# Designing a nanobody against a Xanthomonas uracil-DNA glycosylase-like protein

The target was a uracil-DNA glycosylase-like domain-containing protein from Xanthomonas, possibly just one domain of it.

Target sequence: MPDSTSYRATLVDSAHVRSLNQWVRGQCQRGLALPFFDPLDGGERARVMVLLESPARHAATPRFVSRDNPVPAQKNLKHFLEQVALPRNETILWNAVPWLPSAGETKKPLRKADLQEGVVMLLDVLSRLPRLHTIVFAGRIAQQCMPSVRESFPLLALFGMPHPSPLSVCTSPEVTKRILSVLSEAKRSLQTAPAAPREG

Starting nanobody: QVQLVESGGGLVQPGGSLRLSCVASGFTSSSGITNWFRQAPGKEREFVAGVIGRTGRTYYADSVKGRFTVSRDDAKNTVYLQMNSLKPEDTGVYYCKRISFGGVLSLWGQGTQVTVSS

Computed backbone of the complex, before any changes:
Amino acid sequence: MPDSTSYRATLVDSAHVRSLNQWVRGQCQRGLALPFFDPLDGGERARVMVLLESPARHAATPRFVSRDNPVPAQKNLKHFLEQVALPRNETILWNAVPWLPSAGETKKPLRKADLQEGVVMLLDVLSRLPRLHTIVFAGRIAQQCMPSVRESFPLLALFGMPHPSPLSVCTSPEVTKRILSVLSEAKRSLQTAPAAPREG
Amino acid sequence: QVQLVESGGGLVQPGGSLRLSCVASGFTSSSGITNWFRQAPGKEREFVAGVIGRTGRTYYADSVKGRFTVSRDDAKNTVYLQMNSLKPEDTGVYYCKRISFGGVLSLWGQGTQVTVSS
């Protein structure tokens, strides 16, 4: 198999992610370092978003928000999504604080202002997802976005779950059960309720 | 500096119509979201309808779908809520809220009273 990052890079402008990744490039031209949306996920066709905290540091370039990234939280998330059988082409991943730290900088604790800036970017991303029905907020930092998202996109179904990292999952078997329960509920919400927001 | 002003509320009979306006000033971009909310006495504020500025895509709470229409005039930086077939349960103070992408600005208007009395 070709390196998954190399293969993924050849797809970065695929139709379902092109507008999203053009938005990423626009933010980068304004001085932010953002990972691209994963073309192997649903892109603009996604019905479920899983919102994580922030990108992990890793060596691969170009960077993607991907369940295939070589970091433990993403490996766990990939496993959980497969276990509940959420179709990959119906999901999209993002981060509450979406930018990468500058090259060579030590990762600093997230500030309130970082989350505030990240929320504005999140709302812009959500406005570009016409088929989105559900957001699952993974971990306490991501869940701080819920009030703003509820207020801006009141028709979305919003769920909170524990973060999928080993630091969370290994504290109790109940954490895994809760994650799987929430992801199953998110999947069920797609089958029993009208999608929101709707296409205009 | 930056503000939202709602207008167009009033007293109407059931079955009547009103058009509310939400005029924004001091905003630098049409990229954002404008939502209408309402609050009846003794109840929580609830979502009514909204529009995404970039695309014009509209969305509605089930209780108003088919009766209310959101529209906009970008030249006047105004979002309208056309309310038709009004019912007593539509009574309340109507608020607009604007979120502007590219700036961290989330504003509420002052509200405009809508009363539908039988």
């Amino acid at each position: 198999m070709p390196d998954s990052t190399s293969y993924r890079a050849t797809l970065v402008d695929s139709a379902h992610v092109r507008s999203l990744n053009q938005w990423v490039r626009g933010q980068c031209q304004r001085g932010l370092a953002l990972p691209f949306f994963d073309p192997l996920d649903g892109g603009e066709r996604a019905r479920v978003m899983v919102l994580l905290e922030s990108p992990a540091r890793h060596a691969a370039t170009p960077r993607f928000v991907s369940r295939d990234n070589p970091v433990p939280a993403q490996k766990n998330l990939k496993h959980f999504l497969e276990q509940v059988a959420l179709p990959r082409n119906e999901t999209i991943l993002w981060n509450a604080v979406p930018w990468l730290p500058s090259a060579g900088e030590t990762k600093k604790p997230l500030r309130k202002a970082d989350l505030q800036e990240g929320v504005v970017m999140l709302l812009d991303v959500l406005s570009r997802l016409p088929r989105l029905h559900t957001i699952v907020f993974a971990g306490r930092i991501a869940q701080q976005c819920m009030p703003s998202v509820r207020e801006s996109f009141p028709l979305l179904a919003l769920f909170g779950m524990p973060h999928p990292s080993p630091l969370s999952v290994c504290t109790s078997p109940e954490v895994t059960k809760r994650i799987l329960s929430v992801l199953s509920e998110a999947k069920r919400s797609l089958q029993t309720a009208p999608a929101a927001p709707r296409e205009g | 500096q930056v503000q939202l002003v709602e207008s167009g509320g009033g007293l109407v009979q059931p079955g009547g119509s009103l058009r509310l306006s939400c005029v924004a000033s001091g905003f630098t971009s049409s990229s954002g979201i404008t939502n209408w909310f309402r609050q009846a006495p003794g109840k929580e504020r609830e979502f009514v309808a909204g529009v995404i500025g970039r695309t014009g895509r509209t969305y509605y709470a089930d209780s108003v779908k088919g009766r209310f229409t959101v529209s906009r005039d970008d030249a006047k930086n105004t979002v309208y809520l056309q309310m038709n077939s009004l019912k007593p349960e539509d009574t309340g103070v109507y608020y607009c809220k604007r979120i502007s992408f590219g700036g961290v600005l989330s504003l509420w208007g002052q509200g405009t009273q809508v009363t539908v009395s039988s």

Numbering runs sequentially along each chain, not by an antibody scheme. The site on the target comprised a helical stretch from V120 to R128, loop residues L129 and P130, and a second segment in which helical E151 and S152 lead into the loop F153, P154 and L155.

Every structure and binding effect described here was computed, not measured. Each step mutated the best design so far, called the parent. Mutations always refer to the nanobody.

## Step 1: I33L+R57H

Predicted affinity for the I33L+R57H variant went down sharply. In CDR1, leucine kept isoleucine's contact with target F153. In CDR2, R57 had rested against target P130, whereas the shorter histidine only grazed target P197. Losing the proline contact may have mattered, but the two mutations were not separated.

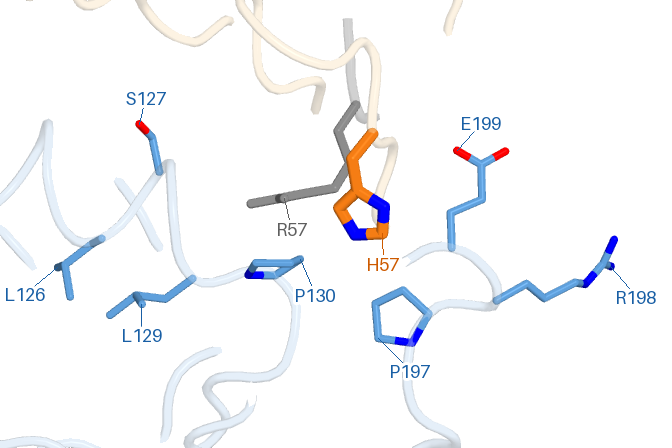
R57H near target S127, P130 and P197, with the old side chain gray, the new one orange and target residues blue. Here and below, any dashes link polar atoms that lie close in one sampled model; the text goes by what most predictions agree on, which may be fewer bonds.

## Step 2: I52L+R57N+V104L

The computed verdict on I52L+R57N+V104L was strongly destabilizing for binding. The parent's I52, R57 and V104 had touched target S127, P130 and V120, respectively. The variant could not be placed reliably on the target, leaving no contacts to explain the loss.

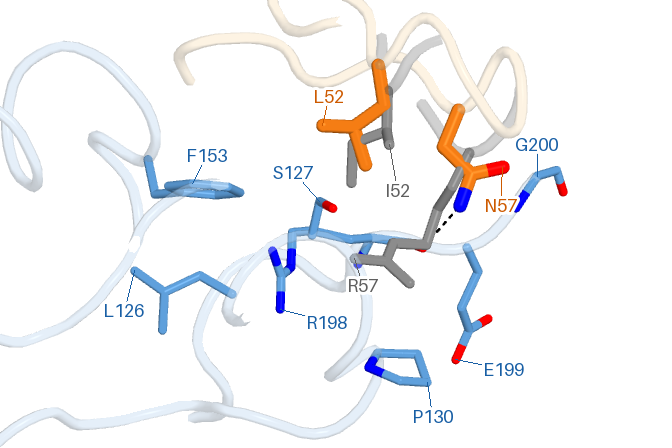
R57N and I52L near target S127, P130 and F153.

## Step 3: F101Y+G102E

Judged against the parent, the modelled hold of F101Y+G102E was far looser. In CDR3, F101 had lain against target L123, D124 and S127, while G102 brushed target R30 and V120. No trustworthy pose emerged. Adding a hydroxyl and an acid near target D124 may have been unfavorable.

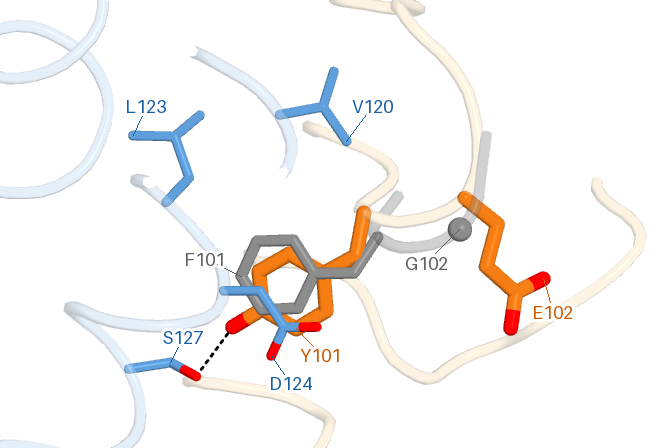
F101Y and G102E beside target V120, L123, D124 and S127.

## Step 4: N35I

Once N35I was introduced, the nanobody became a weaker predicted binder. N35 in CDR1 had hydrogen-bonded to the backbone of target E151 and S152. Isoleucine still touched S152, but a hydrocarbon side chain cannot make those bonds, which probably explains the decline.

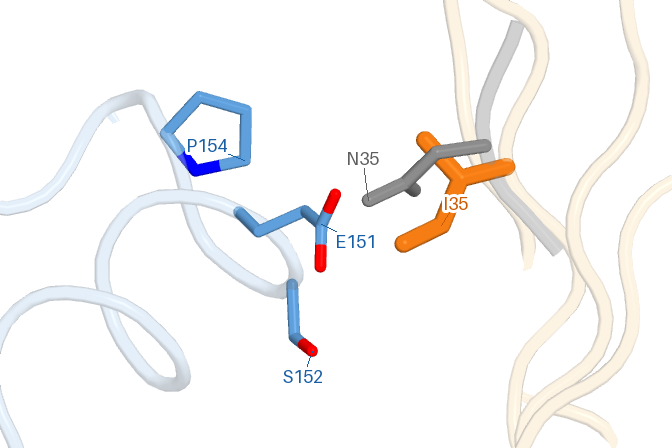
N35I beside target E151, S152 and P154.

## Step 5: I52M+F101L

Predicted affinity fell steeply with I52M+F101L. Both original residues had contacted target S127, and F101 also reached L123 and D124. Methionine added flexibility and leucine removed a flat ring, but with the variant's position uncertain, neither could be singled out.

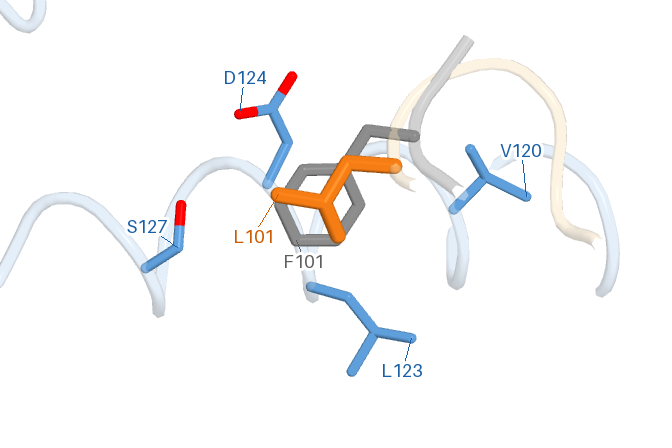
F101L near target L123, D124 and S127.

## Step 6: I99V

I99V was computed to stabilize binding, and the variant became the parent. I99 in CDR3 had sat against target S152; valine, one carbon smaller, only lightly touched S152 and L123. The contacts do not explain the gain, though slight crowding may have been relieved.

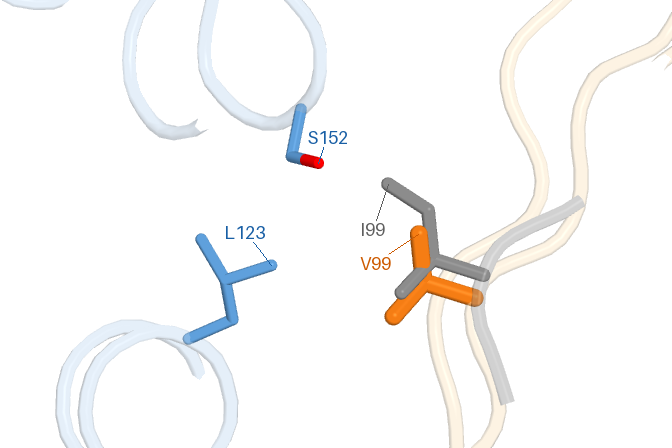
I99V next to target L123 and S152.

## Step 7: I33T+R57G+F101I

Compared with the new parent, I33T+R57G+F101I had a much looser predicted grip and no dependable pose. The replaced side chains had met target F153, P130 and the helix around L123, respectively. Shrinking all three may have removed too much contact surface.

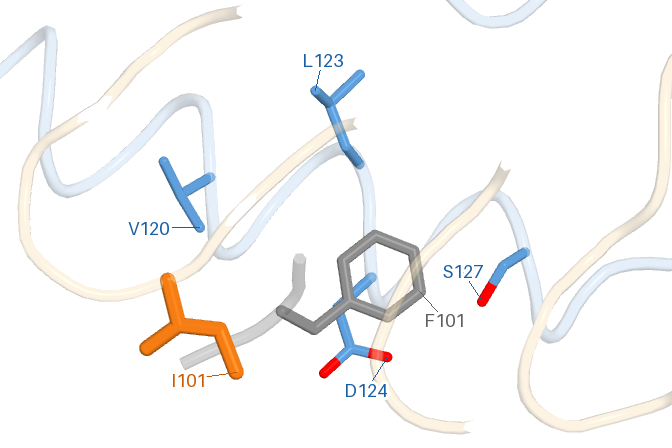
F101I near target L123, D124 and S127, with the variant laid onto the earlier design's pose.

## Step 8: I33V+I52V+R57L

With I33V+I52V+R57L, the nanobody became a tighter predicted binder, and all three mutations were carried forward. Each position kept its partner and gained another: V33 touched target F153 and now S152, V52 touched S127 and now F153, and L57 touched P130 and now S127.

The pose also shifted. The nanobody's T55 gained a hydrogen bond to the backbone of target S127, while its R54 lost one and stopped touching target R128. Nanobody Y59 reached target F153, and V99 gained contact with target E151 as K97 lost its close packing there. Smaller hydrophobic side chains may have allowed a better fit, but the credit belongs to the set.

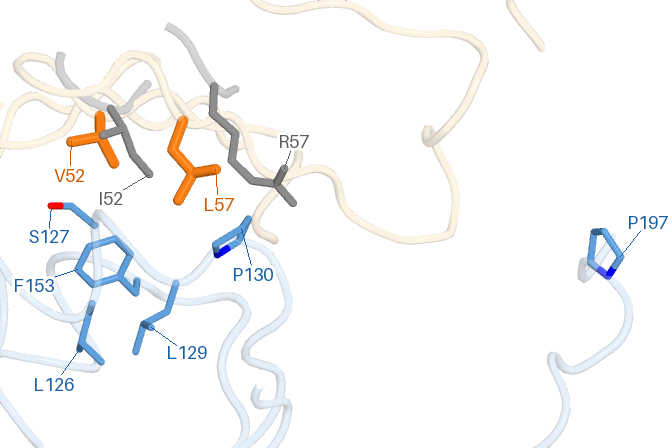
R57L and I52V near target S127, P130 and F153.

## Step 9: N35L

Predicted affinity dropped heavily for N35L. The parent's N35 had hydrogen-bonded to the backbone of target S152, and the leucine variant had no convincing placement. Leucine resembles asparagine in size and shape, so together with N35I this suggests that the polar amide was what mattered.

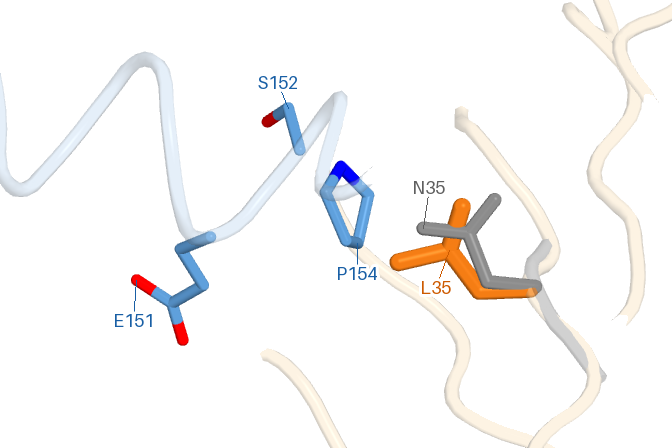
N35L near target E151, S152 and P154, with the variant laid onto the earlier design's pose.

## Step 10: L57E

The prediction for L57E was severely destabilizing for binding, with no well-defined pose. L57 had nestled against target S127 and P130. Glutamate is costly to strip of water, and a proline ring offers its charge no partner, so it plausibly suited this patch poorly.

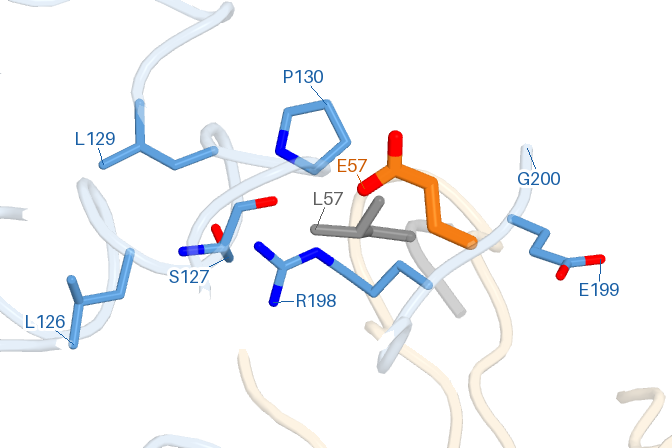
L57E near target L126, S127, L129 and P130.

## Step 11: T55V

Relative to the parent, T55V had a far looser computed hold, and its position on the target was unresolved. T55 in CDR2 had touched target S127 and R128 and hydrogen-bonded to the S127 backbone. Valine has nearly the same shape with a methyl in place of the hydroxyl, which points to the hydroxyl as important.

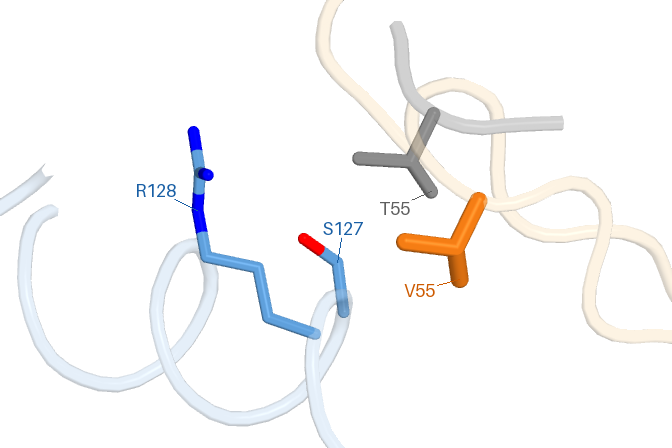
T55V beside target S127 and R128.

## Step 12: T55N

T55N made the nanobody a weaker binder in the prediction. Asparagine kept the hydrogen bond to the S127 backbone but lost threonine's close fit against target S127 and R128. Nanobody R54 regained contacts with both, including hydrogen bonds to S127, without making up the difference. Position 55 apparently needed shape as well as polarity.

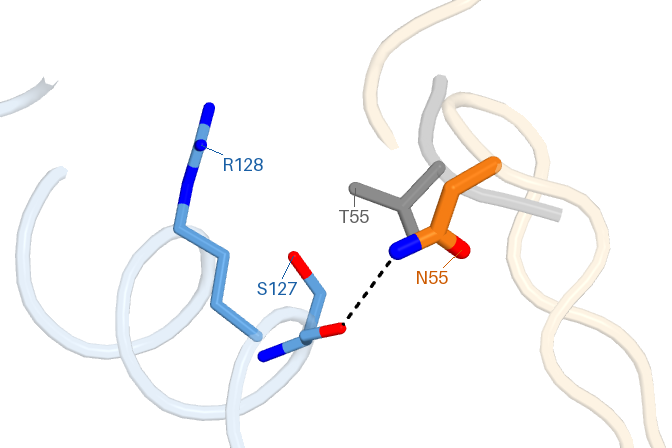
T55N beside target S127 and R128.

## Step 13: T55R+F101W

Expected affinity went far down for T55R+F101W. The pose shifted, and R55 gave up threonine's hold on target S127 and R128 for salt bridges to target E44 and E199. W101 kept phenylalanine's contacts with target L123, S127 and F153, adding D124 and a hydrogen bond to S152. Nanobody V33 lost target F153. The new contacts evidently did not compensate, though either mutation could have been responsible.

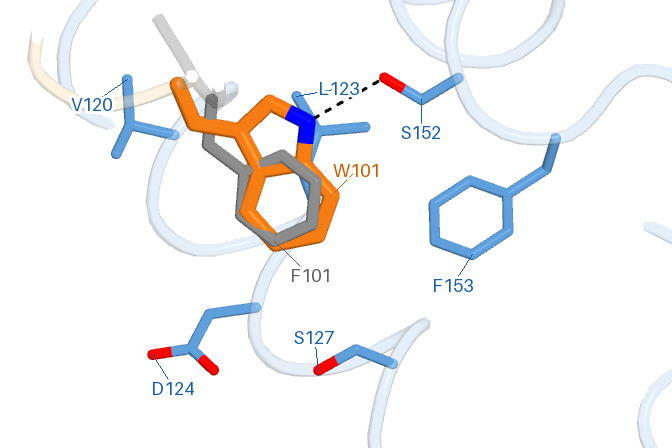
F101W among target L123, D124, S127, S152 and F153.

## Step 14: T55N+L57R

T55N+L57R was computed to destabilize binding greatly. In a shifted pose, N55 again kept the backbone bond but lost threonine's packing. R57 still touched target P130 and hydrogen-bonded to the L129 and P130 backbone, but lacked leucine's contact with S127. Since T55N alone cost less, restoring arginine probably added to the loss.

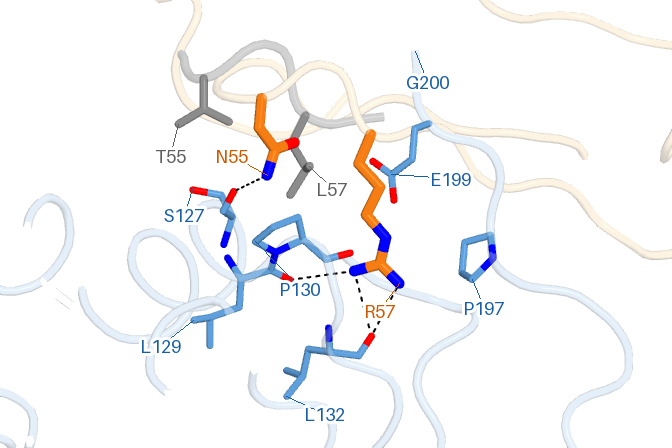
L57R and T55N near target S127, L129 and P130.

## Step 15: S31F+S100D

Against the parent, the predicted hold of S31F+S100D was firmer, and both mutations were kept. Neither serine had made a lasting target contact. F31 in CDR1 now lay against target V120 and D124, while D100 in CDR3 still had no steady partner. Nanobody K97 also regained its packing against target E151. The ring covering more of the helix is the likelier explanation, but it was not tested alone.

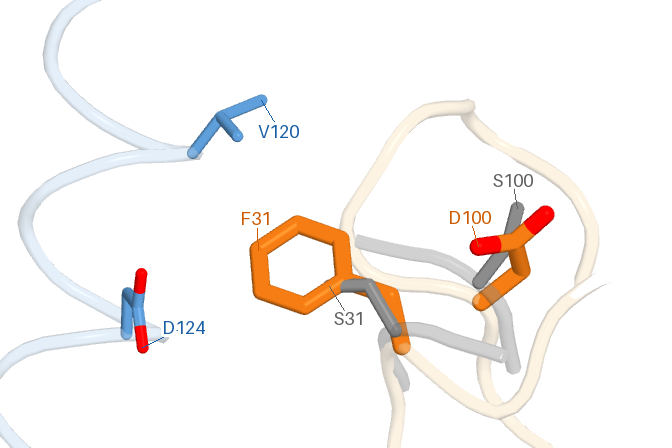
S31F and S100D with target V120 and D124.

## Step 16: Y59N+F101T

Once Y59N+F101T was introduced, the nanobody was predicted to bind much more weakly, and no reliable complex emerged. Y59 in CDR2 had contacted target F153 and L155, and F101 had contacted target L123 and F153. Small polar side chains probably could not cover this hydrophobic surface as the two rings had.

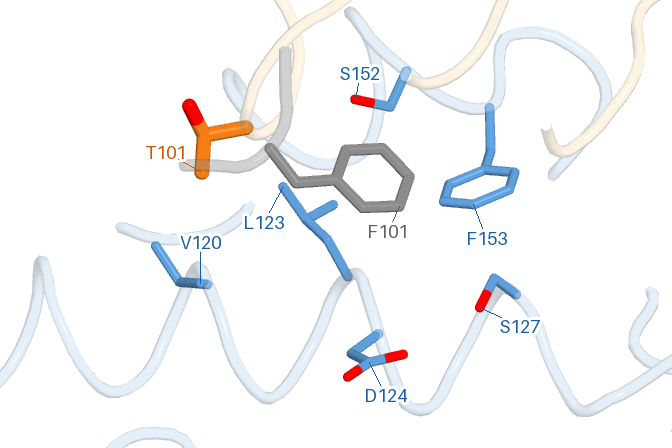
F101T near target L123 and F153, with the variant laid onto the earlier design's pose.

## The final design and what the target wants

The best design came from step 15 and carried S31F+I33V+I52V+R57L+I99V+S100D. It had a confidently modelled interface and was predicted to bind far better than the start.

Final nanobody: QVQLVESGGGLVQPGGSLRLSCVASGFTSSFGVTNWFRQAPGKEREFVAGVVGRTGLTYYADSVKGRFTVSRDDAKNTVYLQMNSLKPEDTGVYYCKRVDFGGVLSLWGQGTQVTVSS

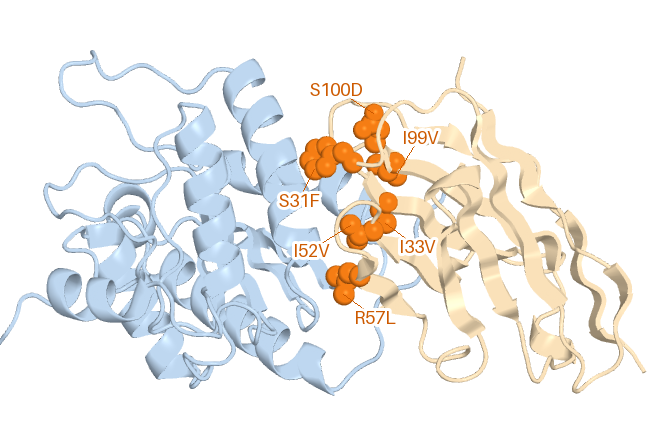
The whole final complex, with the target pale blue, the nanobody pale orange and side chains that differ from the start as orange spheres.

The predictions favor aromatic cover for the target's hydrophobic surface: nanobody F101 on L123 and F153, Y59 on F153 and L155, and F31 on V120 and D124. Framework F37 and F47, never varied, met target P154. Compact hydrophobic side chains suited the remaining packing positions, with valine at 33, 52 and 99 and leucine at 57, although only V99 was introduced alone.

They also favor two short polar anchors on the target's backbone: nanobody N35 to S152, and T55 to S127. Nanobody K97 and S106 engaged target E151 through a salt bridge and a hydrogen bond, but their importance was not tested.

The predictions argue against hydrophobic replacements at 35 and 55, asparagine at 55, and charge at 57. Every variant that replaced F101 also fared far worse, though always alongside other mutations, so keeping phenylalanine there is the cautious choice.